# Side-chain swaps in a nanobody against a BON domain-containing protein

Target, a BON domain-containing protein from an Acidobacteriota bacterium: MEAEILSDGRVVLQGEVVRPTTSDDAENRVRRIESVSGVVNEIKVLSLSPRDSELRIALYRAIYDWNSPLFRYAMRAMPPIHIIVENGRVTLKGAVATQLESQLASNAANHVSGIFEVRNELRVDN

Starting nanobody: QVQLQESGGGLVQAGGSLRLSCTYSGQNMEEHVFGWFRQAPGKERETVATINLLGDPTQYADAVKGRFTISRDNAKDTVYLEMNSLKPEDTAVYYCASLLPWLGLEDEWNWGQGTQVTVSS

The predicted pose of the binder on its target:
């Protein structure tokens, strides 16, 4: 979950989930905080269509290829590169250590069959 | 929502072996990371082993390396923990858990109910 606190005390929630209840629960938790004056919920609920699911698995395999420097990230329970797929459009979110790693992730994603667009939103944490 | 059921726990003598199974009843098992965790009485829950969606084990606790093996069979919607050379300190409730690794707001493990493993000396 990403949250931004506005100057008037509202909190903007952003992110992607697969369950509407996850979005509702996040909003309710934040709304219960006494100093919060309101919640703007911009969380997007994604469809787990079989087609998008197949693309996510293909992207995971391409990005975290064992011949790639990025493979070390796949050895975590929770890899830092988040792969968001919607109708053949890919957004890469999260953080990597170097700009080279960010470029490698984009390049790998662009070579996956069935991908129409790759949007690189990775942050570089040096 | 209960989507994970553990089985295969029980009483076993030290040096013995046991295979735990975890049946996943949700959608899209193939996109999930899975893990086995354990909690002994009076202790915090600890990671035993994790496995990524490609079937590669990603973590093992130091205390279980070389003795325990995590695996998954997506066709059977099942995750396994093969436990060999069991020791009394392996006694705990063992939990299976699942995670979607690419959605930040759903970065919480979804837990099963647990199965007791007791290793007698």
């Amino acid at each position: 979950m990403e949250a931004e606190i506005l100057s008037d005390g509202r909190v903007v929630l952003q992110g992607e989930v697969v369950r509407p209840t996850t979005s509702d629960d996040a909003e309710n938790r934040v709304r219960r905080i006494e100093s919060v004056s309101g919640v703007v919920n911009e969380i997007k609920v994604l469809s787990l269509s079989p087609r998008d699911s197949e693309l996510r698995i293909a992207l995971y395999r391409a990005i975290y290829d064992w011949n790639s420097p990025l493979f070390r990230y796949a050895m975590r329970a929770m890899p830092p590169i988040h792969i968001i797929v919607e109708n053949g459009r890919v957004t890469l979110k999260g953080a990597v250590a170097t700009q080279l790693e960010s470029q490698l992730a984009s390049n790998a994603a662009n070579h996956v069959s069935g991908i129409f667009e790759v949007r690189n939103e990775l942050r570089v944490d040096n | 929502q209960v989507q994970l059921q553990e089985s295969g726990g029980g009483l076993v003598q030290a040096g013995g072996s046991l295979r735990l199974s975890c049946t996943y009843s949700g959608q899209n098992m193939e996109e999930h990371v899975f893990g086995w965790f354990r909690q002994a009485p009076g202790k915090e829950r600890e990671t035993v082993a994790t496995i990524n969606l490609l079937g590669d084990p990603t973590q093992y606790a130091d205390a279980v390396k070389g003795r325990f093996t995590i695996s998954r069979d997506n066709a059977k919607d099942t995750v396994y923990l093969e436990m060999n050379s069991l020791k009394p300190e392996d006694t705990a409730v063992y939990y299976c858990a699942s995670l979607l690794p690419w959605l930040g707001l759903e970065d919480e493990w979804n837990w099963g109910q647990g199965t007791q493993v007791t290793v007698s000396s």

The target site includes a helical face bearing S53, R56, I57, Y60 and R61, a loop from R76 to P79, a strand carrying I83, and the stretch from E16 to T22. Numbering is sequential along each chain and follows no antibody scheme.

All structures here are computed, and each effect on binding is a prediction drawn from the modelled interface, not a measurement. Every variant is built on and compared with the incumbent, the best nanobody so far.

## W102Q

Problem: W102 in CDR3 rests against target R56 and I83. What happens with glutamine?

Solution: The modelled interaction gets far weaker, and no reliable binding pose emerges. Glutamine probably cannot replace the broad ring that suits both an arginine and a hydrophobic neighbour.

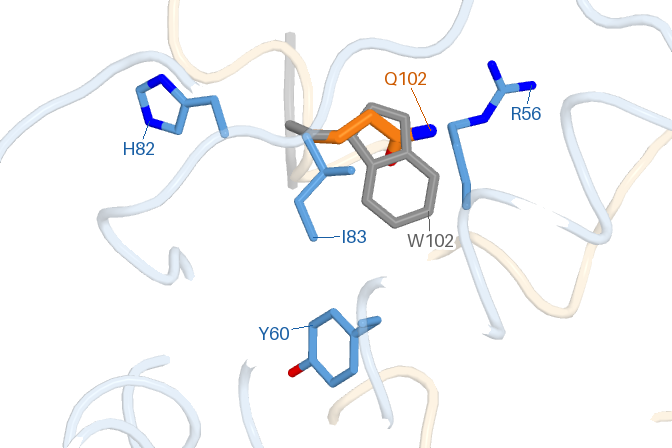
W102Q near target R56, Y60, H82 and I83, with the old side chain gray, the new one orange and target residues blue. Only one of the repeated predictions is pictured each time, with dashes for its possible hydrogen bonds; a bond that most other predictions lack is treated as absent in the text.

## V33N

Problem: V33 in CDR1 touches target A77. How does asparagine fare?

Solution: The modelled interaction strengthens, making this variant the incumbent. N33 hydrogen-bonds to the backbone of target A77, while binder P101 gains contact with target Y60 and P79. A small amide seems to suit a backbone group that valine cannot hydrogen-bond to.

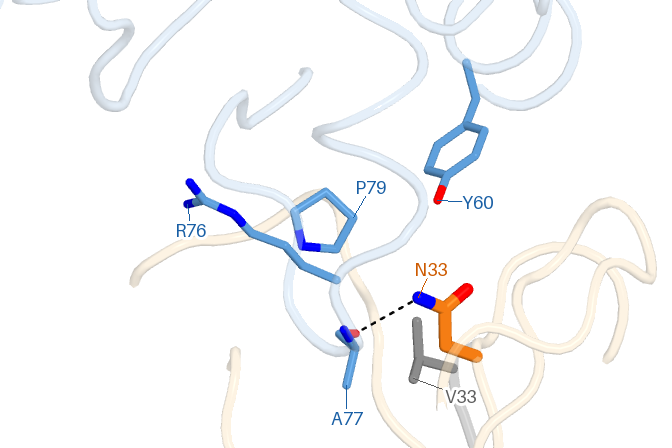
V33N beside target Y60, R76, A77 and P79.

## E106Q

Problem: E106 in CDR3 lies against target V17 and hydrogen-bonds to target T22 and the backbone of V18 and R19. What does neutral glutamine do?

Solution: Predicted binding is about the same, so the incumbent stays. Q106 only grazes target T22, suggesting that the glutamate's hydrogen bonds bring little net benefit.

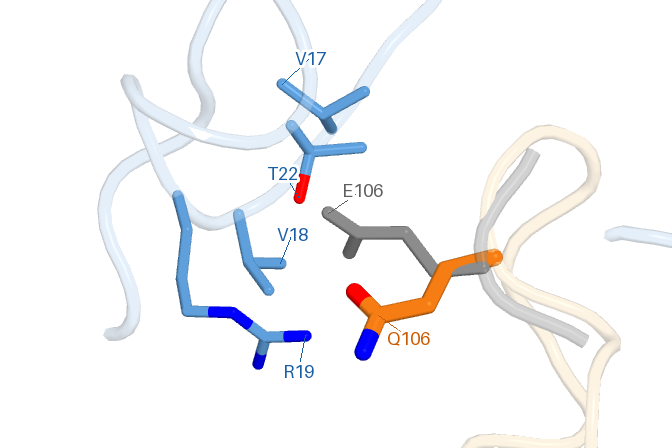
E106Q beside target V17, V18, R19 and T22.

## N33W and L103T

Problem: Binder N33 bonds to the backbone of target A77, and L103 in CDR3 covers target E16, V17 and V18. What follows from tryptophan and threonine, respectively?

Solution: The pair weakens the modelled interaction. W33 spreads over target R76 through P79 without the hydrogen bond, and T103 keeps only target V17. Binder W102 gains target L46, while binder P101 loses target Y60. Either the missing bond or the reduced packing at 103 could be responsible.

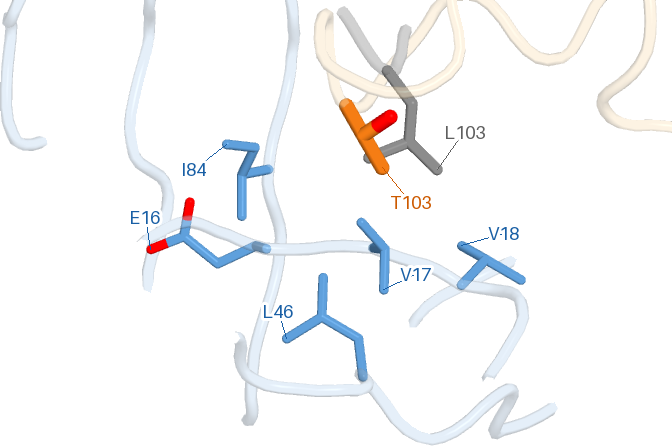
L103T near target E16, V17, V18, L46 and I84.

## L103P and E106H

Problem: Binder L103 touches target E16 through V18, and binder E106 meets target V17 through R19 and T22. How do proline and histidine compare?

Solution: The modelled interaction is much weaker, with no dependable pose. Since glutamine is tolerated at 106, proline distorting CDR3 is a plausible cause, but neither swap is tested alone.

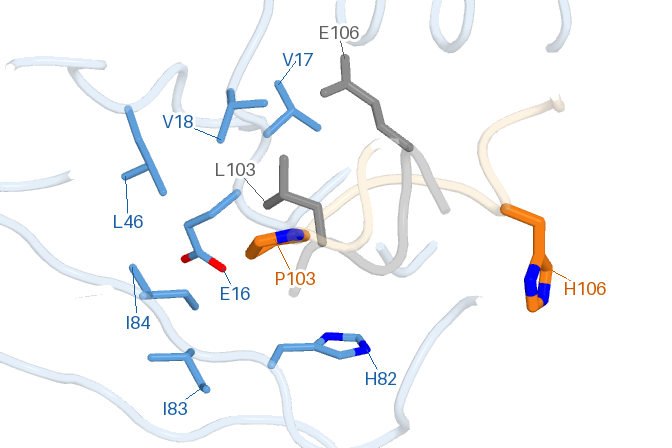
L103P and E106H, with target E16, V17, V18 and H82 through I84.

## P57V

Problem: P57 in CDR2 just brushes target M75. What does valine change?

Solution: The modelled interaction gets stronger, and P57V joins V33N in the incumbent. V57 nestles against target F71 and M75. Binder N52 gains a hydrogen bond to target Y60, while binder T58 loses target M75. Valine likely fits this hydrophobic patch better, and removing proline may let the loop adjust.

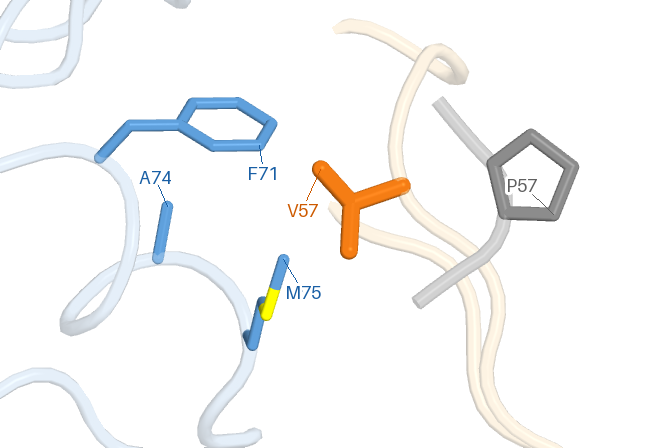
P57V beside target F71, A74 and M75.

## E106D

Problem: Binder E106 still meets target V17, V18 and T22, and now forms a salt bridge with target R19. Does shortening it to aspartate matter?

Solution: The modelled interaction hardly changes, and the swap is not kept. D106 touches only target T22, again implying that this position's polar contacts are dispensable.

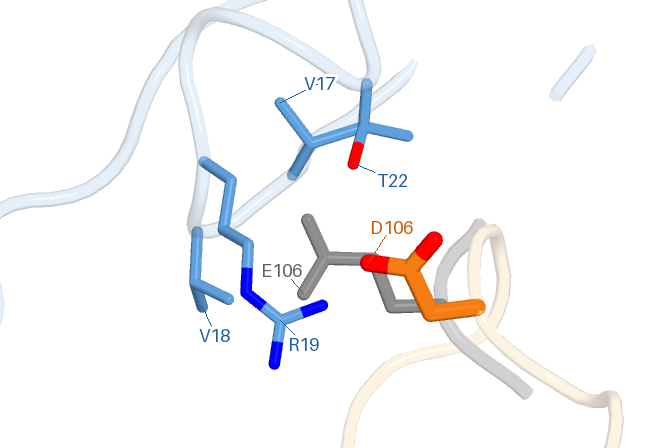
E106D beside target V17, V18, R19 and T22.

## D107G

Problem: D107 in CDR3 leans on target M78. What if glycine removes the side chain?

Solution: Predicted binding holds roughly level, leaving the incumbent in place. G107 scarcely reaches target M78. An aspartate against a nonpolar methionine probably contributes little.

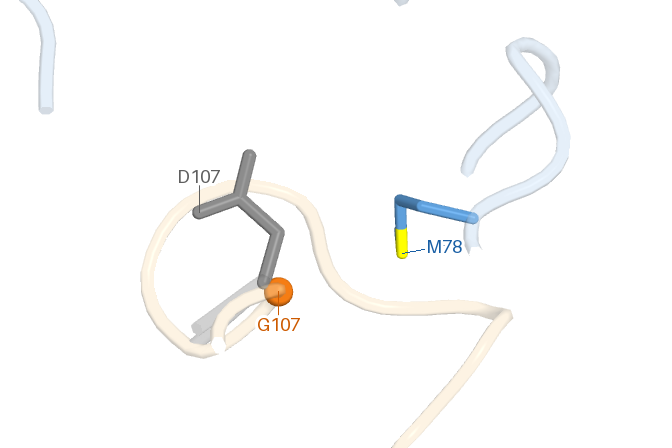
D107G beside target M78.

## N52I and N110Q

Problem: N52 in CDR2 hydrogen-bonds to target Y60, while N110 in CDR3 has no consistent target contact. What do isoleucine and glutamine bring?

Solution: Together they weaken the modelled interaction sharply, and the nanobody cannot be placed with confidence. Isoleucine's side chain cannot make the hydrogen bond, a likely cost, although N110Q may share the blame.

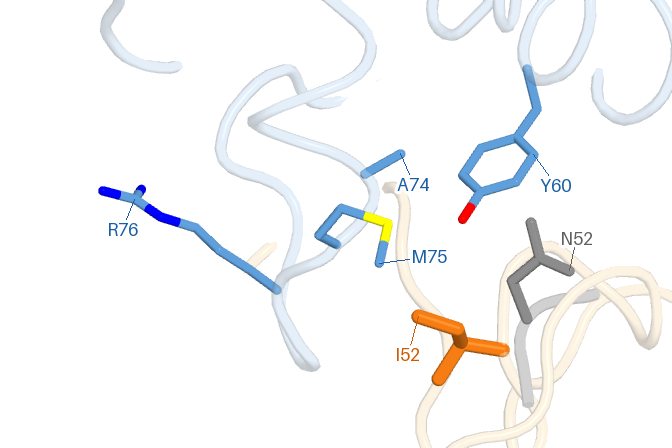
N52I near target Y60, A74, M75 and R76.

## L99V and D107E

Problem: L99 and D107, both in CDR3, touch target M78. What comes of shortening the first and lengthening the second?

Solution: A stronger modelled interaction results, and both swaps enter the incumbent. V99 stays against target M78, and the backbone of E107 hydrogen-bonds to target R19. Binder E31, W102 and E108 gain packing against target R56, L46 and V17, respectively, while binder L105 loses target M1 and E16. CDR3 appears to resettle, but neither swap can be credited alone.

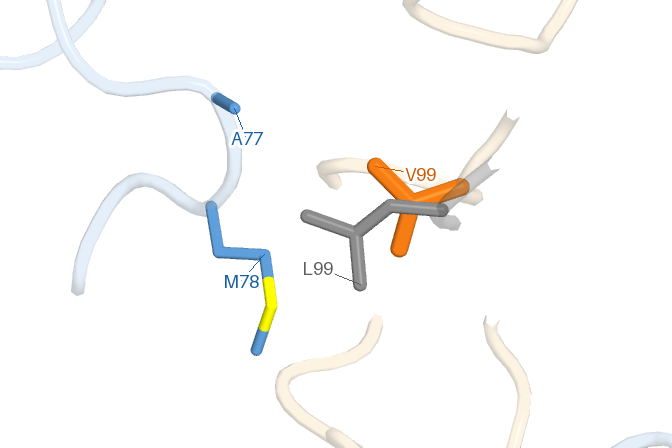
L99V beside target A77 and M78.

## L53E

Problem: L53 in CDR2 sits against target Y60. How does glutamate do there?

Solution: The modelled interaction becomes far weaker, leaving no trustworthy pose. The tyrosine ring probably favors a nonpolar partner, and burying a charge against it would be costly.

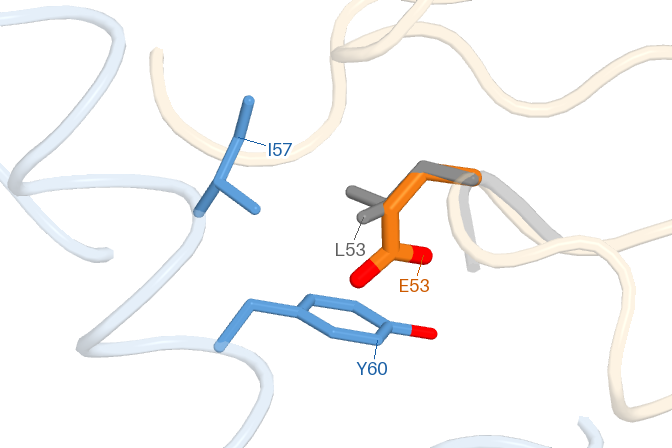
L53E laid onto the incumbent's pose, beside target I57 and Y60.

## N33H and W109F

Problem: Binder N33 bonds to the backbone of target A77, and W109 in CDR3 covers target A77 and M78. What is the effect of histidine and phenylalanine?

Solution: This variant's modelled interaction is weaker. H33 keeps the backbone bond, hydrogen-bonds to target Y60 and touches target P79, but binder N52 loses its own bond to Y60. F109 retains target M78, loses target A77 and bonds through its backbone to target R19. Histidine may displace N52, or the smaller ring at 109 may cover the loop less well.

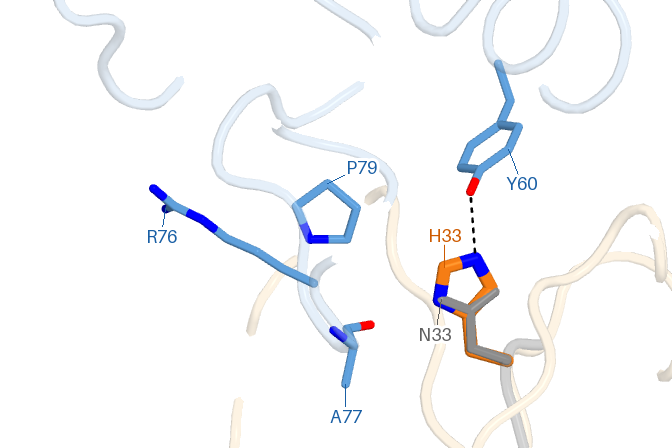
N33H beside target Y60, R76, A77 and P79.

## L54W

Problem: L54 in CDR2 contacts target Y60 and R61. What does tryptophan do on this helix?

Solution: It greatly weakens the modelled interaction. W54 keeps both contacts and adds target I57, yet binder N52 loses its hydrogen bond to target Y60. The bulky ring may push CDR2 out of position.

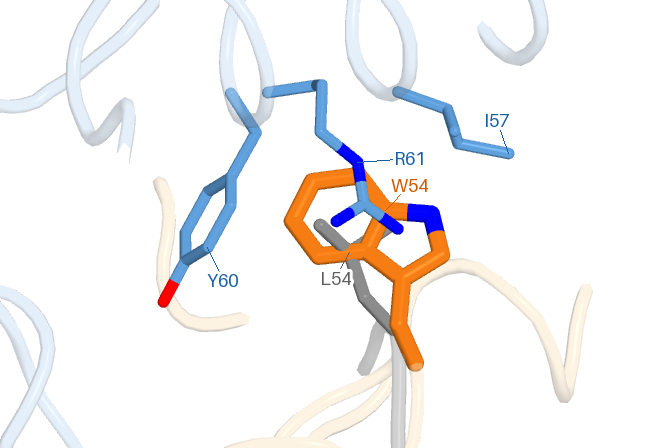
L54W beside target I57, Y60 and R61.

## L105R

Problem: L105 in CDR3 touches target V17. How does arginine compare?

Solution: The modelled interaction is essentially unchanged, so leucine stays. R105 keeps target V17, reaches target M1 and hydrogen-bonds to the backbone of target E16. Binder Q59 gains target M75, while binder E31 loses packing against target R56. Gains and losses may cancel.

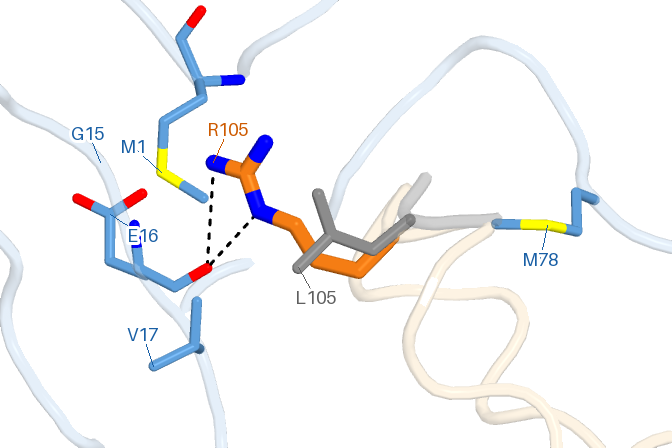
L105R near target M1, G15, E16, V17 and M78.

## G104K and L105P

Problem: In CDR3, the backbone of G104 hydrogen-bonds to target H82, and L105 touches target V17. What happens with lysine and proline?

Solution: The modelled interaction gets weaker. K104 lies against target H82 without the bond, and P105 meets target M78 instead of V17. Binder E108 loses target V17 and its hydrogen bonds to target T22 and the R19 backbone. Losing a flexible glycine, adding a rigid proline, or both probably reshapes the loop.

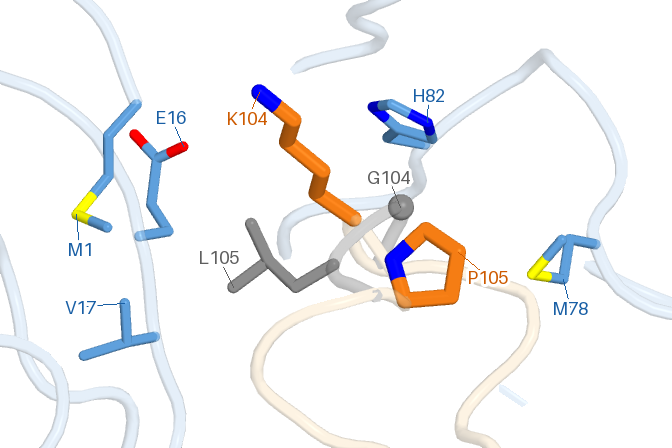
G104K and L105P near target M1, E16, V17, M78 and H82.

## The design with V33N, P57V, L99V and D107E

The best design overall carries these four swaps, and its modelled interaction is far stronger than the starting nanobody's, with a confidently predicted interface.

Final sequence: QVQLQESGGGLVQAGGSLRLSCTYSGQNMEEHNFGWFRQAPGKERETVATINLLGDVTQYADAVKGRFTISRDNAKDTVYLEMNSLKPEDTAVYYCASVLPWLGLEEEWNWGQGTQVTVSS

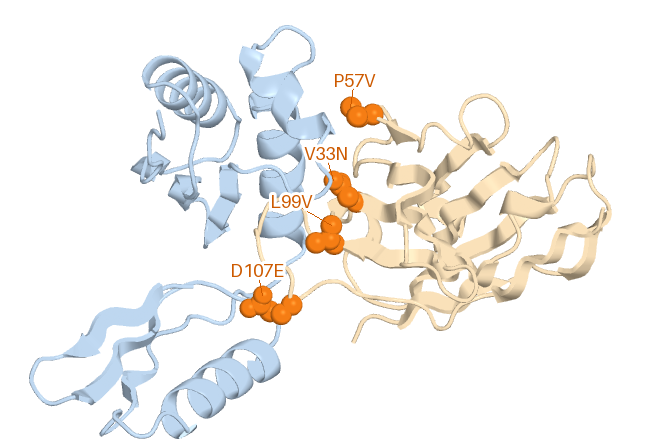
The final complex, with the target pale blue, the binder pale orange and side chains that differ from the start as orange spheres.

## What this target wants from a binder

The predictions favor a close fit around target Y60, with leucines at binder 53 and 54 and a hydrogen-bonding asparagine at 52. They also favor asparagine at binder 33 for the target A77 backbone, and valine at binder 57 for target F71 and M75.

In CDR3, they favor W102 against target R56 and I83, and V99 together with E107. Binder L103, G104 and W109 look worth keeping, though that evidence comes only from paired swaps. Binder 105 accepts arginine, and 106 accepts glutamine or aspartate in the earlier incumbents, without predicted gain.

The predictions argue against a negative charge at binder 53, a bulky ring at 54 and a smaller polar residue at 102. Less certainly, they disfavor rings at 33 and prolines at 103 or 105. Added contacts alone do not ensure stronger predicted binding, particularly when a swap disturbs its neighbours' hydrogen bonds.